# Antibody variants against the cadherin domain of human Protocadherin-16

Target, the Protocadherin-16 cadherin domain: EQLQYVFSVPEDVAPGTSVGIVQAHNPPGRLAPVTLSLSGGDPRGLFSLDAVSGLLQTLRPLDRELLGPVLELEVRAGSGVPPAFAVARVRVLLDDVNDNSPAF

Starting antibody Fv, numbered sequentially along each chain: VH: QVQLVQSGAEVKKPGASVKVSCKGSGYTFTDYFIHWVRQAPGQRLEWIGEINPSDGTTYYNQKFKGRVTLTVDISASTAYMELSSLRSEDTAVYYCARESPRHGGEISLDVWGQGTLVTVSS VL: DVVMTQSPLSLPVTPGEPASISCRSSQSYFLLLVDIRVNWYLQKPGQSPQLLIYGNSNRASGVPDRFSGSGSGTDFTLKISRVEAEDVGVYYCMQTTVLPYTFGQGTKVEIK

A model of the two together, with the target as the first chain:
Amino acid sequence: EQLQYVFSVPEDVAPGTSVGIVQAHNPPGRLAPVTLSLSGGDPRGLFSLDAVSGLLQTLRPLDRELLGPVLELEVRAGSGVPPAFAVARVRVLLDDVNDNSPAF
Amino acid sequence: QVQLVQSGAEVKKPGASVKVSCKGSGYTFTDYFIHWVRQAPGQRLEWIGEINPSDGTTYYNQKFKGRVTLTVDISASTAYMELSSLRSEDTAVYYCARESPRHGGEISLDVWGQGTLVTVSS
Amino acid sequence: DVVMTQSPLSLPVTPGEPASISCRSSQSYFLLLVDIRVNWYLQKPGQSPQLLIYGNSNRASGVPDRFSGSGSGTDFTLKISRVEAEDVGVYYCMQTTVLPYTFGQGTKVEIK
Repeated sequence: EQLQYVFSVPEDVAPGTSVGIVQAHNPPGRLAPVTLSLSGGDPRGLFSLDAVSGLLQTLRPLDRELLGPVLELEVRAGSGVPPAFAVARVRVLLDDVNDNSPAF
Repeated sequence: QVQLVQSGAEVKKPGASVKVSCKGSGYTFTDYFIHWVRQAPGQRLEWIGEINPSDGTTYYNQKFKGRVTLTVDISASTAYMELSSLRSEDTAVYYCARESPRHGGEISLDVWGQGTLVTVSS
Repeated sequence: DVVMTQSPLSLPVTPGEPASISCRSSQSYFLLLVDIRVNWYLQKPGQSPQLLIYGNSNRASGVPDRFSGSGSGTDFTLKISRVEAEDVGVYYCMQTTVLPYTFGQGTKVEIK
């Protein structure tokens, strides 16, 4: 089984645009808060993920022609007391801002 | 118009393989994931896996891992599903379906092929 | 796998009357919240499934407005405000949040 989050964002958004939120869950009995990190899928450093709030934001303009229609990221949730982790896939759909294609 | 057209029915013996084709038309083939779903007689629908045609990346339902292979031929706008080591319980209608990227961060299968009956019998 | 459970499994209806189908997911989580997302499909006799609702409540293109979806958490509902003869078939919910994607058992809607 693999949990996935799916978000969409227009390809030409300004840096710092909110993409979505990956929500941490603190199950009962944990003394340390759950923290989040981008653990894969972003070698170019296009996104940031807030370790506490789970807010995923762009850091750079996204070019659908260069990157393709779908980006796949990996997010890791971790807790140190007691030690545990989980991983989720994050699929970011890059919407084509020119989707008003000419209707002829 | 957007269409997915599948290859015709197959009859196979146990232990054989089958390869079903799914030709997309009326859209940019590489923009949309292709999913495969089957339905055995009287049973619920069952998801087999997905393929990203732009790079060939796949994800398989673990129930079928090791027996299923999804591929694409971009120049022919065609996806393929190959299922090996067939058993009688693999008798089913096999569908391809297109995942729509235009549904704002939601997964949906908006266009389905007509289905391909695969019968596995001795 | 997330188990999707539909109720009822058989739904005889009178044309012009409302119908309601429920779908309930099993839920598991570990360190991450799961907001289950559900599609609804109709499979008319002898046909491929067709998308009705995606993302719990959004109607697909061309789907009549008598179909509506709602729900959150683990409980989801498809409603048909006034059933028509062409609405007969088997309705499936499908969750799209945890791989592998999974379908409910189906609800057979038929005219009585």

All structures and binding outcomes here are computed predictions, with no affinity measurements behind them.

## CDR-L1 and the neighboring loops

Step 1 is H:G105A + L:L31V (H: and L: mark the heavy and light chains; target residues have no prefix). H:G105 in CDR-H3 grazes V6, F7, S8 and L93. L:L31 in CDR-L1 shares a backbone hydrogen bond with H25 and nestles among P27, V34, A77, A84, F85 and A86. The variant is expected to be a much weaker binder, so the starting design stays. No reliable complex emerges. Valine may be too short for this nonpolar patch, though the added methyl at H:105 could also interfere.

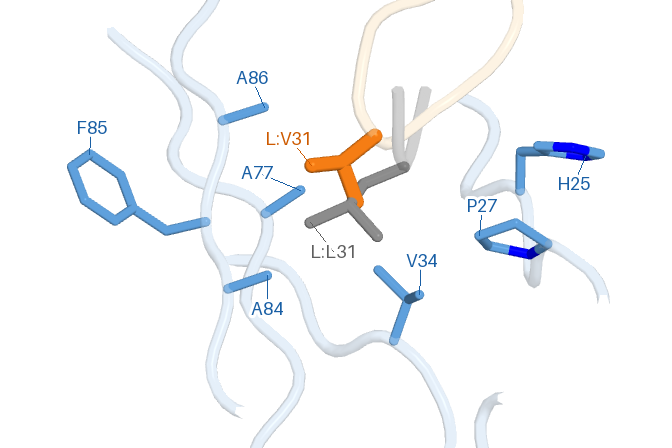
L:L31V laid onto the earlier pose, with the old side chain gray, the new one orange, and target H25, P27, V34, A77, A84, F85 and A86 blue. Here and below, any dashes link polar atoms that lie close in one sampled model; the description keeps to bonds found in a majority of the models.

Step 2 is L:L32A + L:T97N. L:L32 rests against target L3 and A77, while L:T97 in CDR-L3 pairs its backbone with that of Q4. The calculation strongly disfavors the pair, which is dropped. The binding position is uncertain, but alanine plausibly leaves a hydrophobic gap. The asparagine's share is unknown.

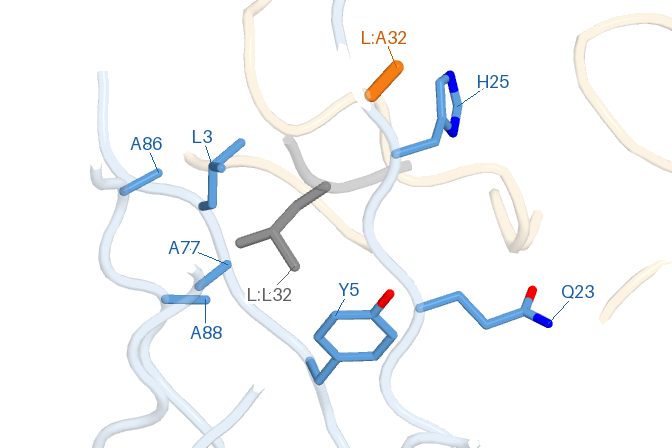
L:L32A with target L3, Y5, Q23, H25, A77, A86 and A88.

Step 3, H:Y59D, replaces a CDR-H2 tyrosine that only brushes Q2 and R89. Predicted binding is about unchanged, and the tyrosine stays. Aspartate forms a salt bridge with R89, while H:I107 loses contact with R91. The new charge pair may only repay the cost of shedding water and losing that packing.

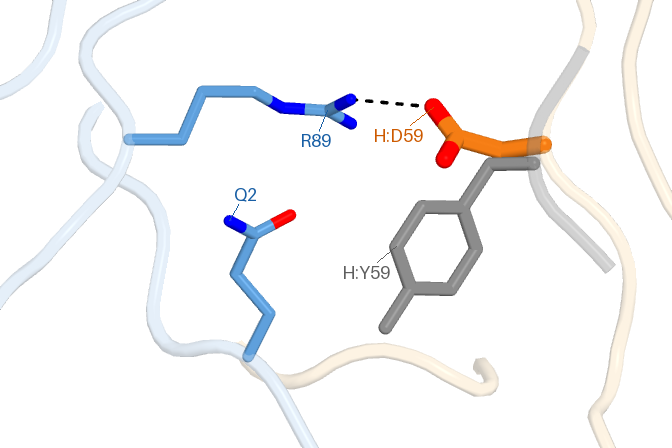
H:Y59D with target Q2 and R89.

Step 4 is L:L33P + L:L99I. L:L33 lies against Q23, and its backbone hydrogen-bonds to Y5 and Q23. L:L99 pairs with the Q2 backbone and touches Q2 and Q4. These mutations are predicted to diminish binding sharply and are discarded. No dependable structure results. Proline lacks an amide hydrogen and restricts the backbone, so it probably disrupts the CDR-L1 hydrogen bonds; isoleucine may also disturb CDR-L3.

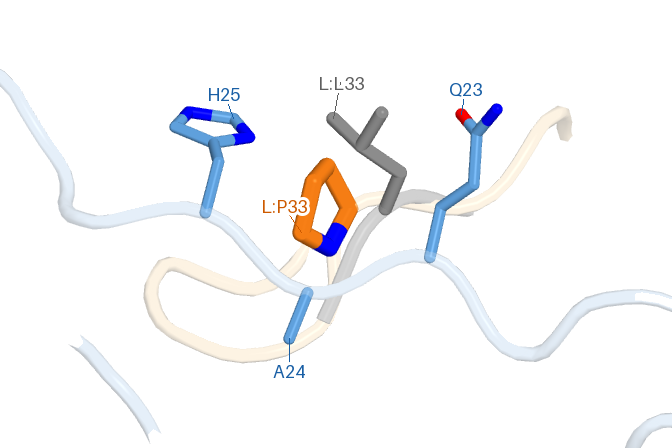
L:L33P with target Q23, A24 and H25.

## The heavy chain around target R91

Step 5 is H:F33L + H:D55S. H:F33 in CDR-H1 leans on V70 and R91, whereas H:D55 in CDR-H2 has no lasting contact. The variant is expected to be a stronger binder and becomes the best design so far. Leucine keeps the V70 contact, neither it nor H:I107 now presses on R91, and serine stays free of the target. A smaller side chain may fit better beside R91, or removing an acid may suit an acidic target, but the contacts do not settle which mutation helps.

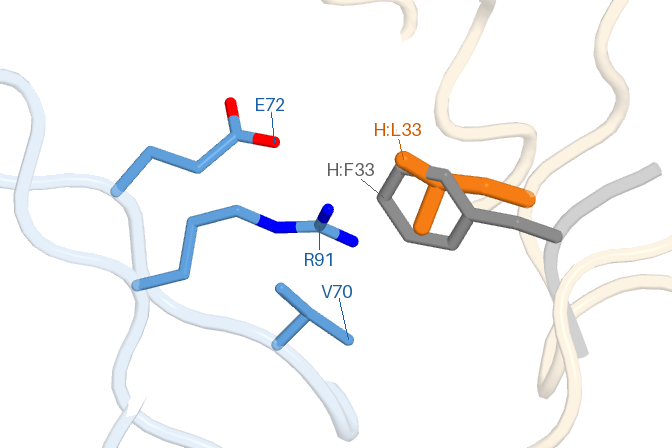
H:F33L with target V70, E72 and R91.

Step 6, H:E99Q, alters a CDR-H3 glutamate that forms a salt bridge with R91. It is expected to hurt greatly, so glutamate stays. The antibody can no longer be placed with confidence. Because glutamine has nearly the same shape but no charge, the attraction to R91 is the likely loss.

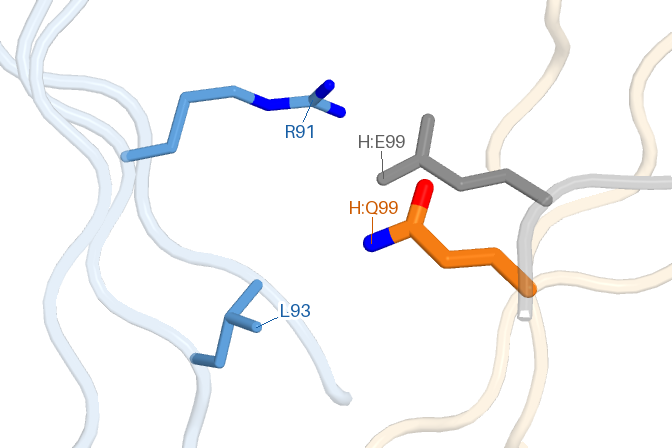
H:E99Q with target R91 and L93.

Step 7 is H:I107R + L:L33I. H:I107 sits against V6, and L:L33 holds Y5 and Q23 through its backbone. The pair is strongly disfavored by the calculation and set aside, with no trustworthy complex to inspect. Arginine would put charge against a nonpolar residue and near the positive R91, while β-branched isoleucine could strain CDR-L1. Either might be responsible.

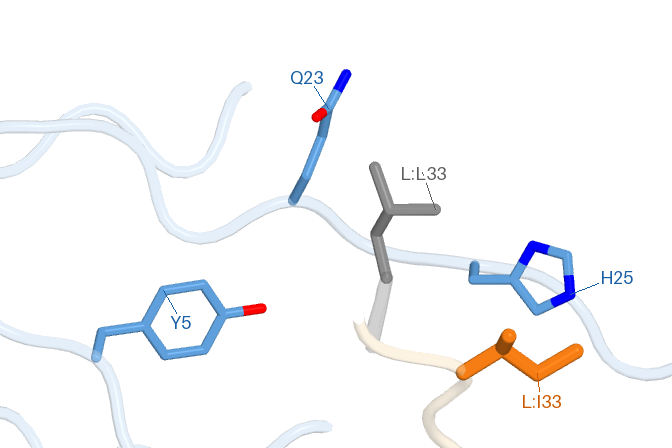
L:L33I laid onto the earlier pose, with target Y5, Q23 and H25.

## CDR-L3 and CDR-H3 along the target's first strand

Step 8 is H:G104R + L:T97Q. H:G104 lightly touches S8, and L:T97 has its backbone bond to Q4. Together they are predicted to boost binding, and both are carried forward. Arginine only skims S8 and D95, glutamine preserves the Q4 bond, and L:L32 loses its packing against target L3. Added positive charge may complement the acidic target, but the contacts show no clear cause, and neither mutation can be credited alone.

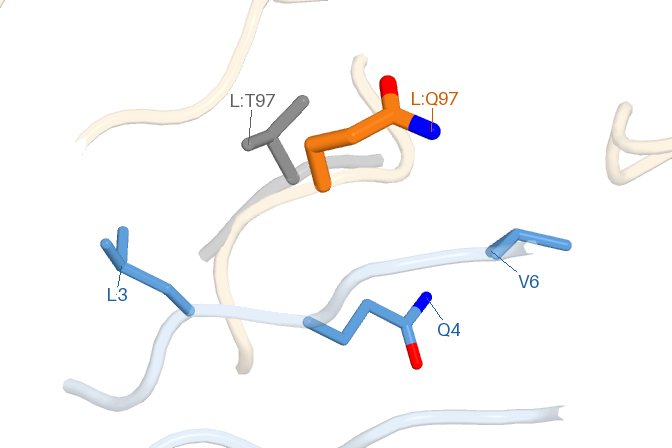
L:T97Q with target L3, Q4 and V6.

Step 9, L:T96G, removes the side chain of a CDR-L3 residue whose backbone hydrogen-bonds to Q4. The calculation favors it, making this the best design so far. Glycine hardly reaches Q4, and the antibody shifts on the target. H:L33 and H:E99 gain packing against R91, and H:H103 against V6, while L:F30 leaves A84, L:V34 leaves Y5 and L:V98 leaves E1. Extra room or flexibility in CDR-L3 may let the heavy chain settle closer.

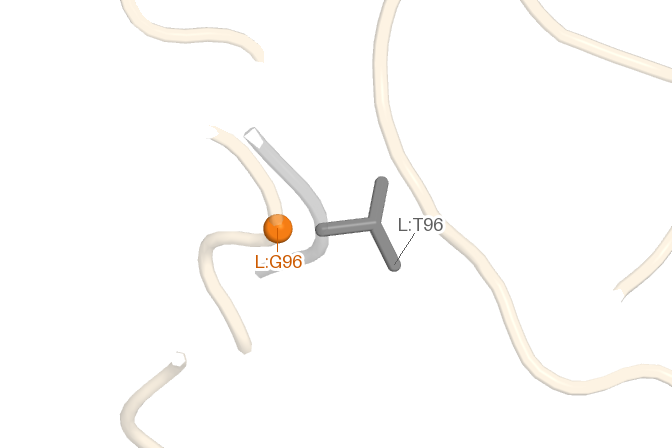
L:T96G, with no target residue near enough to be drawn.

Step 10 is H:S54T + H:G105R. In the shifted complex, H:S54 in CDR-H2 touches P69, and H:G105 pairs its backbone with that of V6. A much weaker binder is expected, and neither mutation is kept. The bound arrangement is unresolved. As in step 1, a side chain at H:105 may hinder the loop's approach to the strand, although a second mutation clouds both cases.

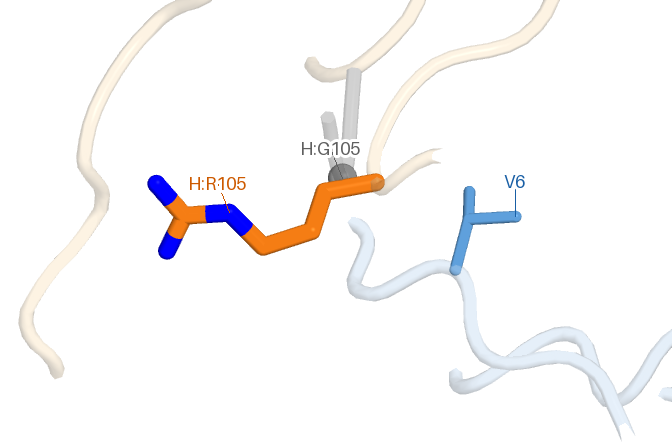
H:G105R with target V6.

## CDR-L1 and the heavy-chain acids

Step 11 is L:L31G + L:L32G. L:L31 covers the patch that includes P27, V34 and F85, and L:L32 now contacts target L3, A77, A86 and A88. The change is predicted to diminish binding severely, so both leucines stay. No convincing complex forms. Glycines presumably give up hydrophobic burial and also loosen the loop.

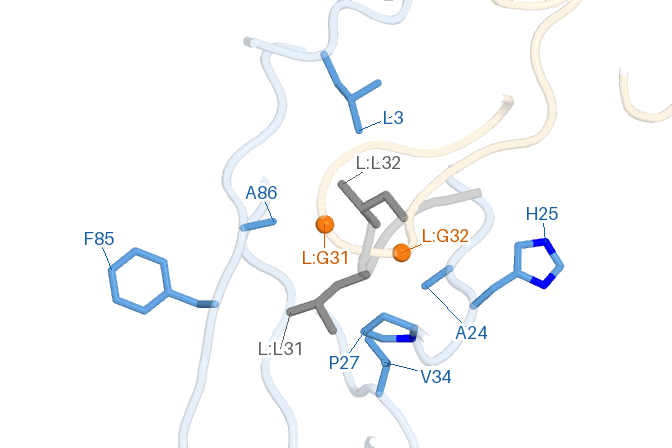
L:L31G + L:L32G with target L3, A24, H25, P27, V34, F85 and A86.

Step 12 is H:D31S + L:Y29W. H:D31 in CDR-H1 forms a salt bridge with R64 and touches P69; L:Y29 lies across H25, P27 and P28. The pair is expected to hurt substantially and is dropped. Serine still touches P69 but offers R64 only a hydrogen bond, and tryptophan finds no stable contact. The lost charge pair and the lost ring packing are both plausible causes.

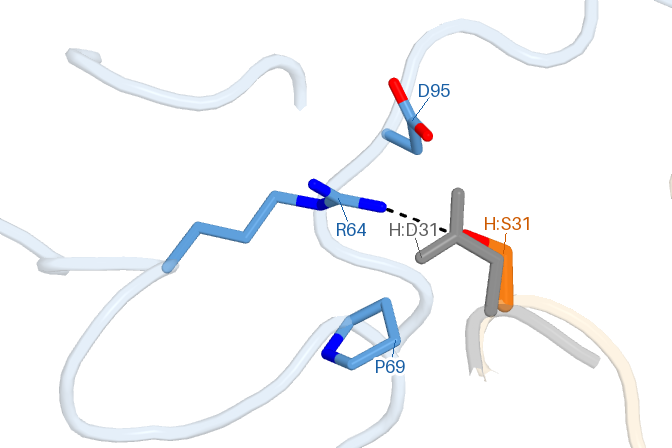
H:D31S with target R64, P69 and D95.

Step 13 is H:E106D + L:L32I. H:E106 in CDR-H3 just reaches V6, while L:L32 sits among target L3, A77, A86 and A88. The calculation heavily disfavors the variant, and it is not kept. Its placement is too uncertain to read contacts from. Isoleucine branches closer to the backbone than leucine, so this site may select for shape as well as hydrophobicity, though the shorter acid could contribute.

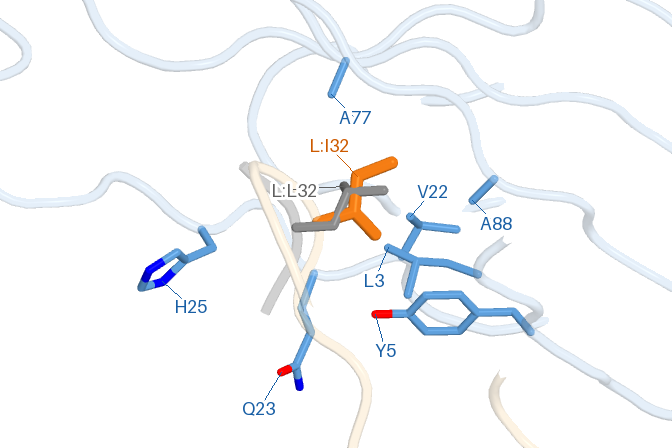
L:L32I with target L3, Y5, V22, Q23, H25, A77 and A88.

## The rim of the interface

Step 14 is H:R102T + L:S28F. H:R102 in CDR-H3 lies against target F104, and L:S28 in CDR-L1 has no persistent partner. The variant is expected to be a weaker binder and is passed over. Neither new residue engages the target. L:V98 gains contact with E1, but L:F30 loses it, and the hydrogen bond from H:H103 to S8 disappears. The long arginine may help steady CDR-H3, though the phenylalanine may also disturb its own loop.

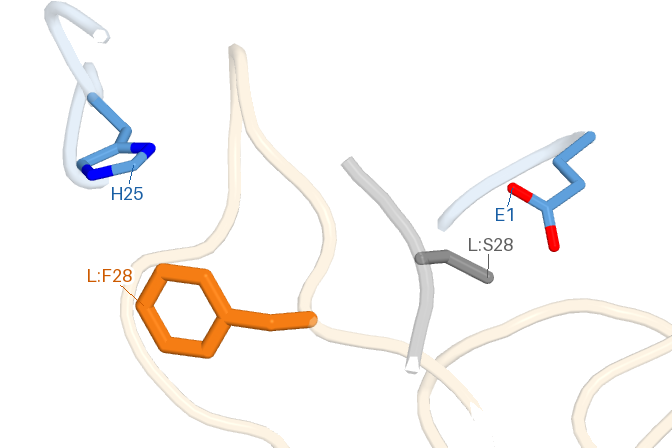
L:S28F with target E1 and H25.

Step 15, H:R104F, replaces an arginine that by now has no consistent target contact. It is predicted to diminish binding greatly, so arginine stays. Phenylalanine makes no lasting contact either. Elsewhere, L:Y29 leaves P27, and L:D1 gains a backbone hydrogen bond to E1 that brings like charges together. Local contacts do not explain so large an effect; an exposed position may favor a charged, water-compatible side chain over an aromatic ring.

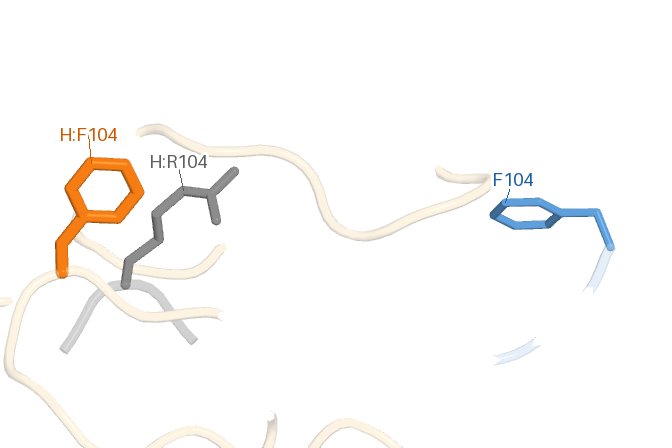
H:R104F with the target's F104.

Step 16 is H:Y59G + L:Y54G. H:Y59 now rests on R89, while the framework residue L:Y54 has no regular target contact. The mutations are expected to hurt badly, and both tyrosines remain. Neither glycine engages the target. H:P101 and L:D1 gain backbone bonds to S8 and E1, respectively, but L:Y29 loses P27, L:L31 its bond to H25, and L:L32 its contact with A88. Unlike aspartate in step 3, glycine offers R89 nothing, and removing the framework ring may also deprive nearby loops of support.

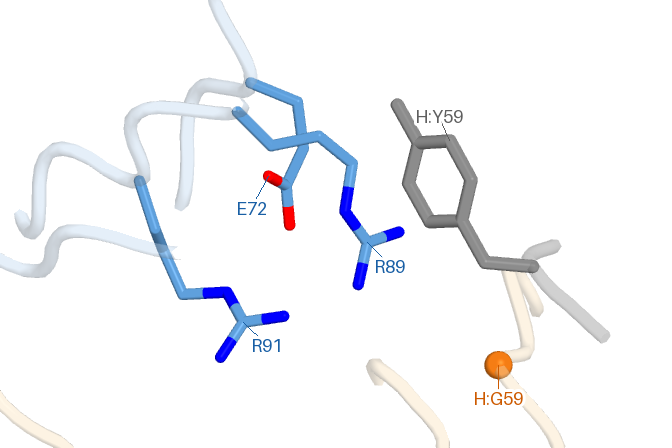
H:Y59G with target E72, R89 and R91.

## CDR-L1 against the nonpolar patch

Step 17 is L:L32Y + L:V34L. Both original residues touch target L3, and L:L32 also reaches A77, A86 and A88. The calculation strongly disfavors the pair, which is discarded. Tyrosine lies against H25, P27 and P28 and takes over the H25 backbone bond from L:L31. L:L34 also moves to H25, and H:H103 loses its bond to S8. The larger side chains apparently do not fit the original site and push the loop out of register.

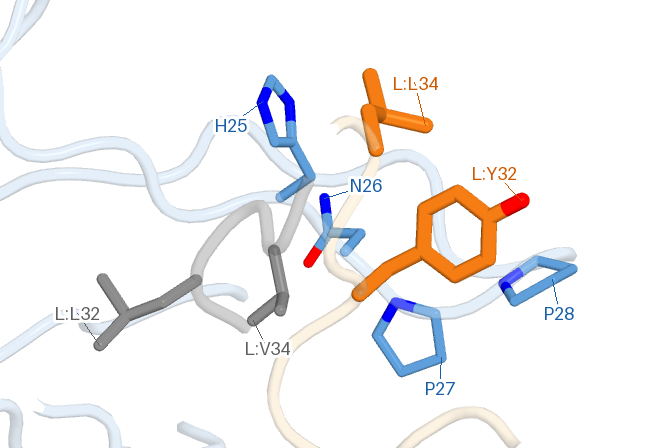
L:L32Y + L:V34L, with the old binder laid onto the new pose beside target H25, N26, P27 and P28.

Step 18, L:L31H, changes only the leucine that bonds to the H25 backbone and covers P27, V34, A77, A84, F85 and A86. This is expected to be a far weaker binder, so leucine stays. Histidine merely brushes P27 and F85, and the antibody shifts. L:Y29 loses P27 and L:L32 loses target L3 and A88, while new hydrogen bonds, such as H:Y59 to R89, evidently fail to compensate. A flat, polar ring seems poorly suited to this hydrophobic patch.

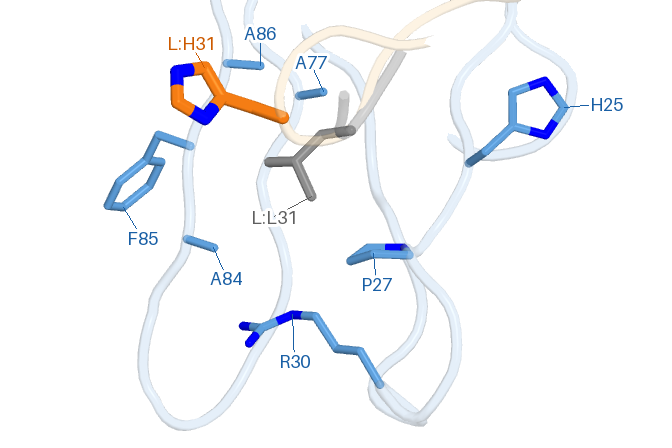
L:L31H with target H25, P27, R30, A77, A84, F85 and A86.

## The whole interface

The best design overall comes from step 9. It carries H:F33L + H:D55S + H:G104R + L:T96G + L:T97Q and is expected to be a much stronger binder than the start, with a confidently modelled interface.

Final design: VH: QVQLVQSGAEVKKPGASVKVSCKGSGYTFTDYLIHWVRQAPGQRLEWIGEINPSSGTTYYNQKFKGRVTLTVDISASTAYMELSSLRSEDTAVYYCARESPRHRGEISLDVWGQGTLVTVSS VL: DVVMTQSPLSLPVTPGEPASISCRSSQSYFLLLVDIRVNWYLQKPGQSPQLLIYGNSNRASGVPDRFSGSGSGTDFTLKISRVEAEDVGVYYCMQGQVLPYTFGQGTKVEIK

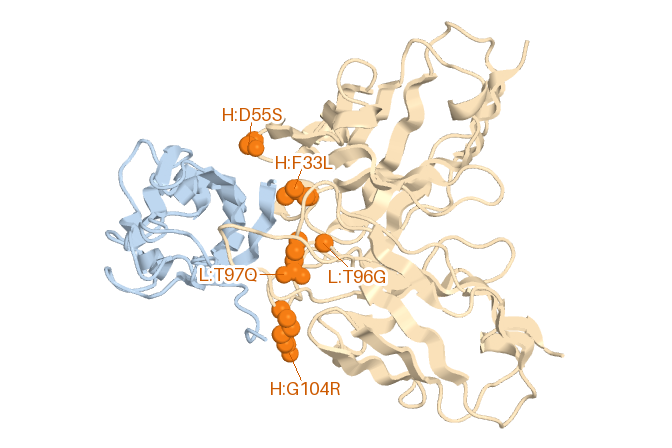
The final complex, with the target pale blue, the binder pale orange and the side chains that differ from the start as orange spheres.

On the light chain, the predictions favor leucines at L:31 and L:32 to cover the nonpolar surface around A77 and A86, flanked by L:Y29 against H25, P27 and P28. They also favor keeping the backbone pairing of L:L33 with Q23, L:L99 with Q2, L:Q97 with Q4 and, on the heavy chain, H:G105 with V6. Glycine is preferred to threonine at L:96, apparently because it lets the whole antibody settle.

The target's arginines call for acidic partners: H:E99 and H:E50 meet R91, and H:D31 meets R64. Either tyrosine or aspartate serves at H:59, opposite R89. Leucine at H:33 is favored together with serine at H:55, and arginine is much preferred to phenylalanine at H:104.

The clearest changes to avoid, each tested alone, are neutralizing H:E99, putting histidine at L:31 and putting phenylalanine at H:104. With less certainty about the individual cause, the predictions also disfavor shrinking, enlarging or rebranching the CDR-L1 leucines, adding a side chain at H:105 and placing a positive charge at H:107.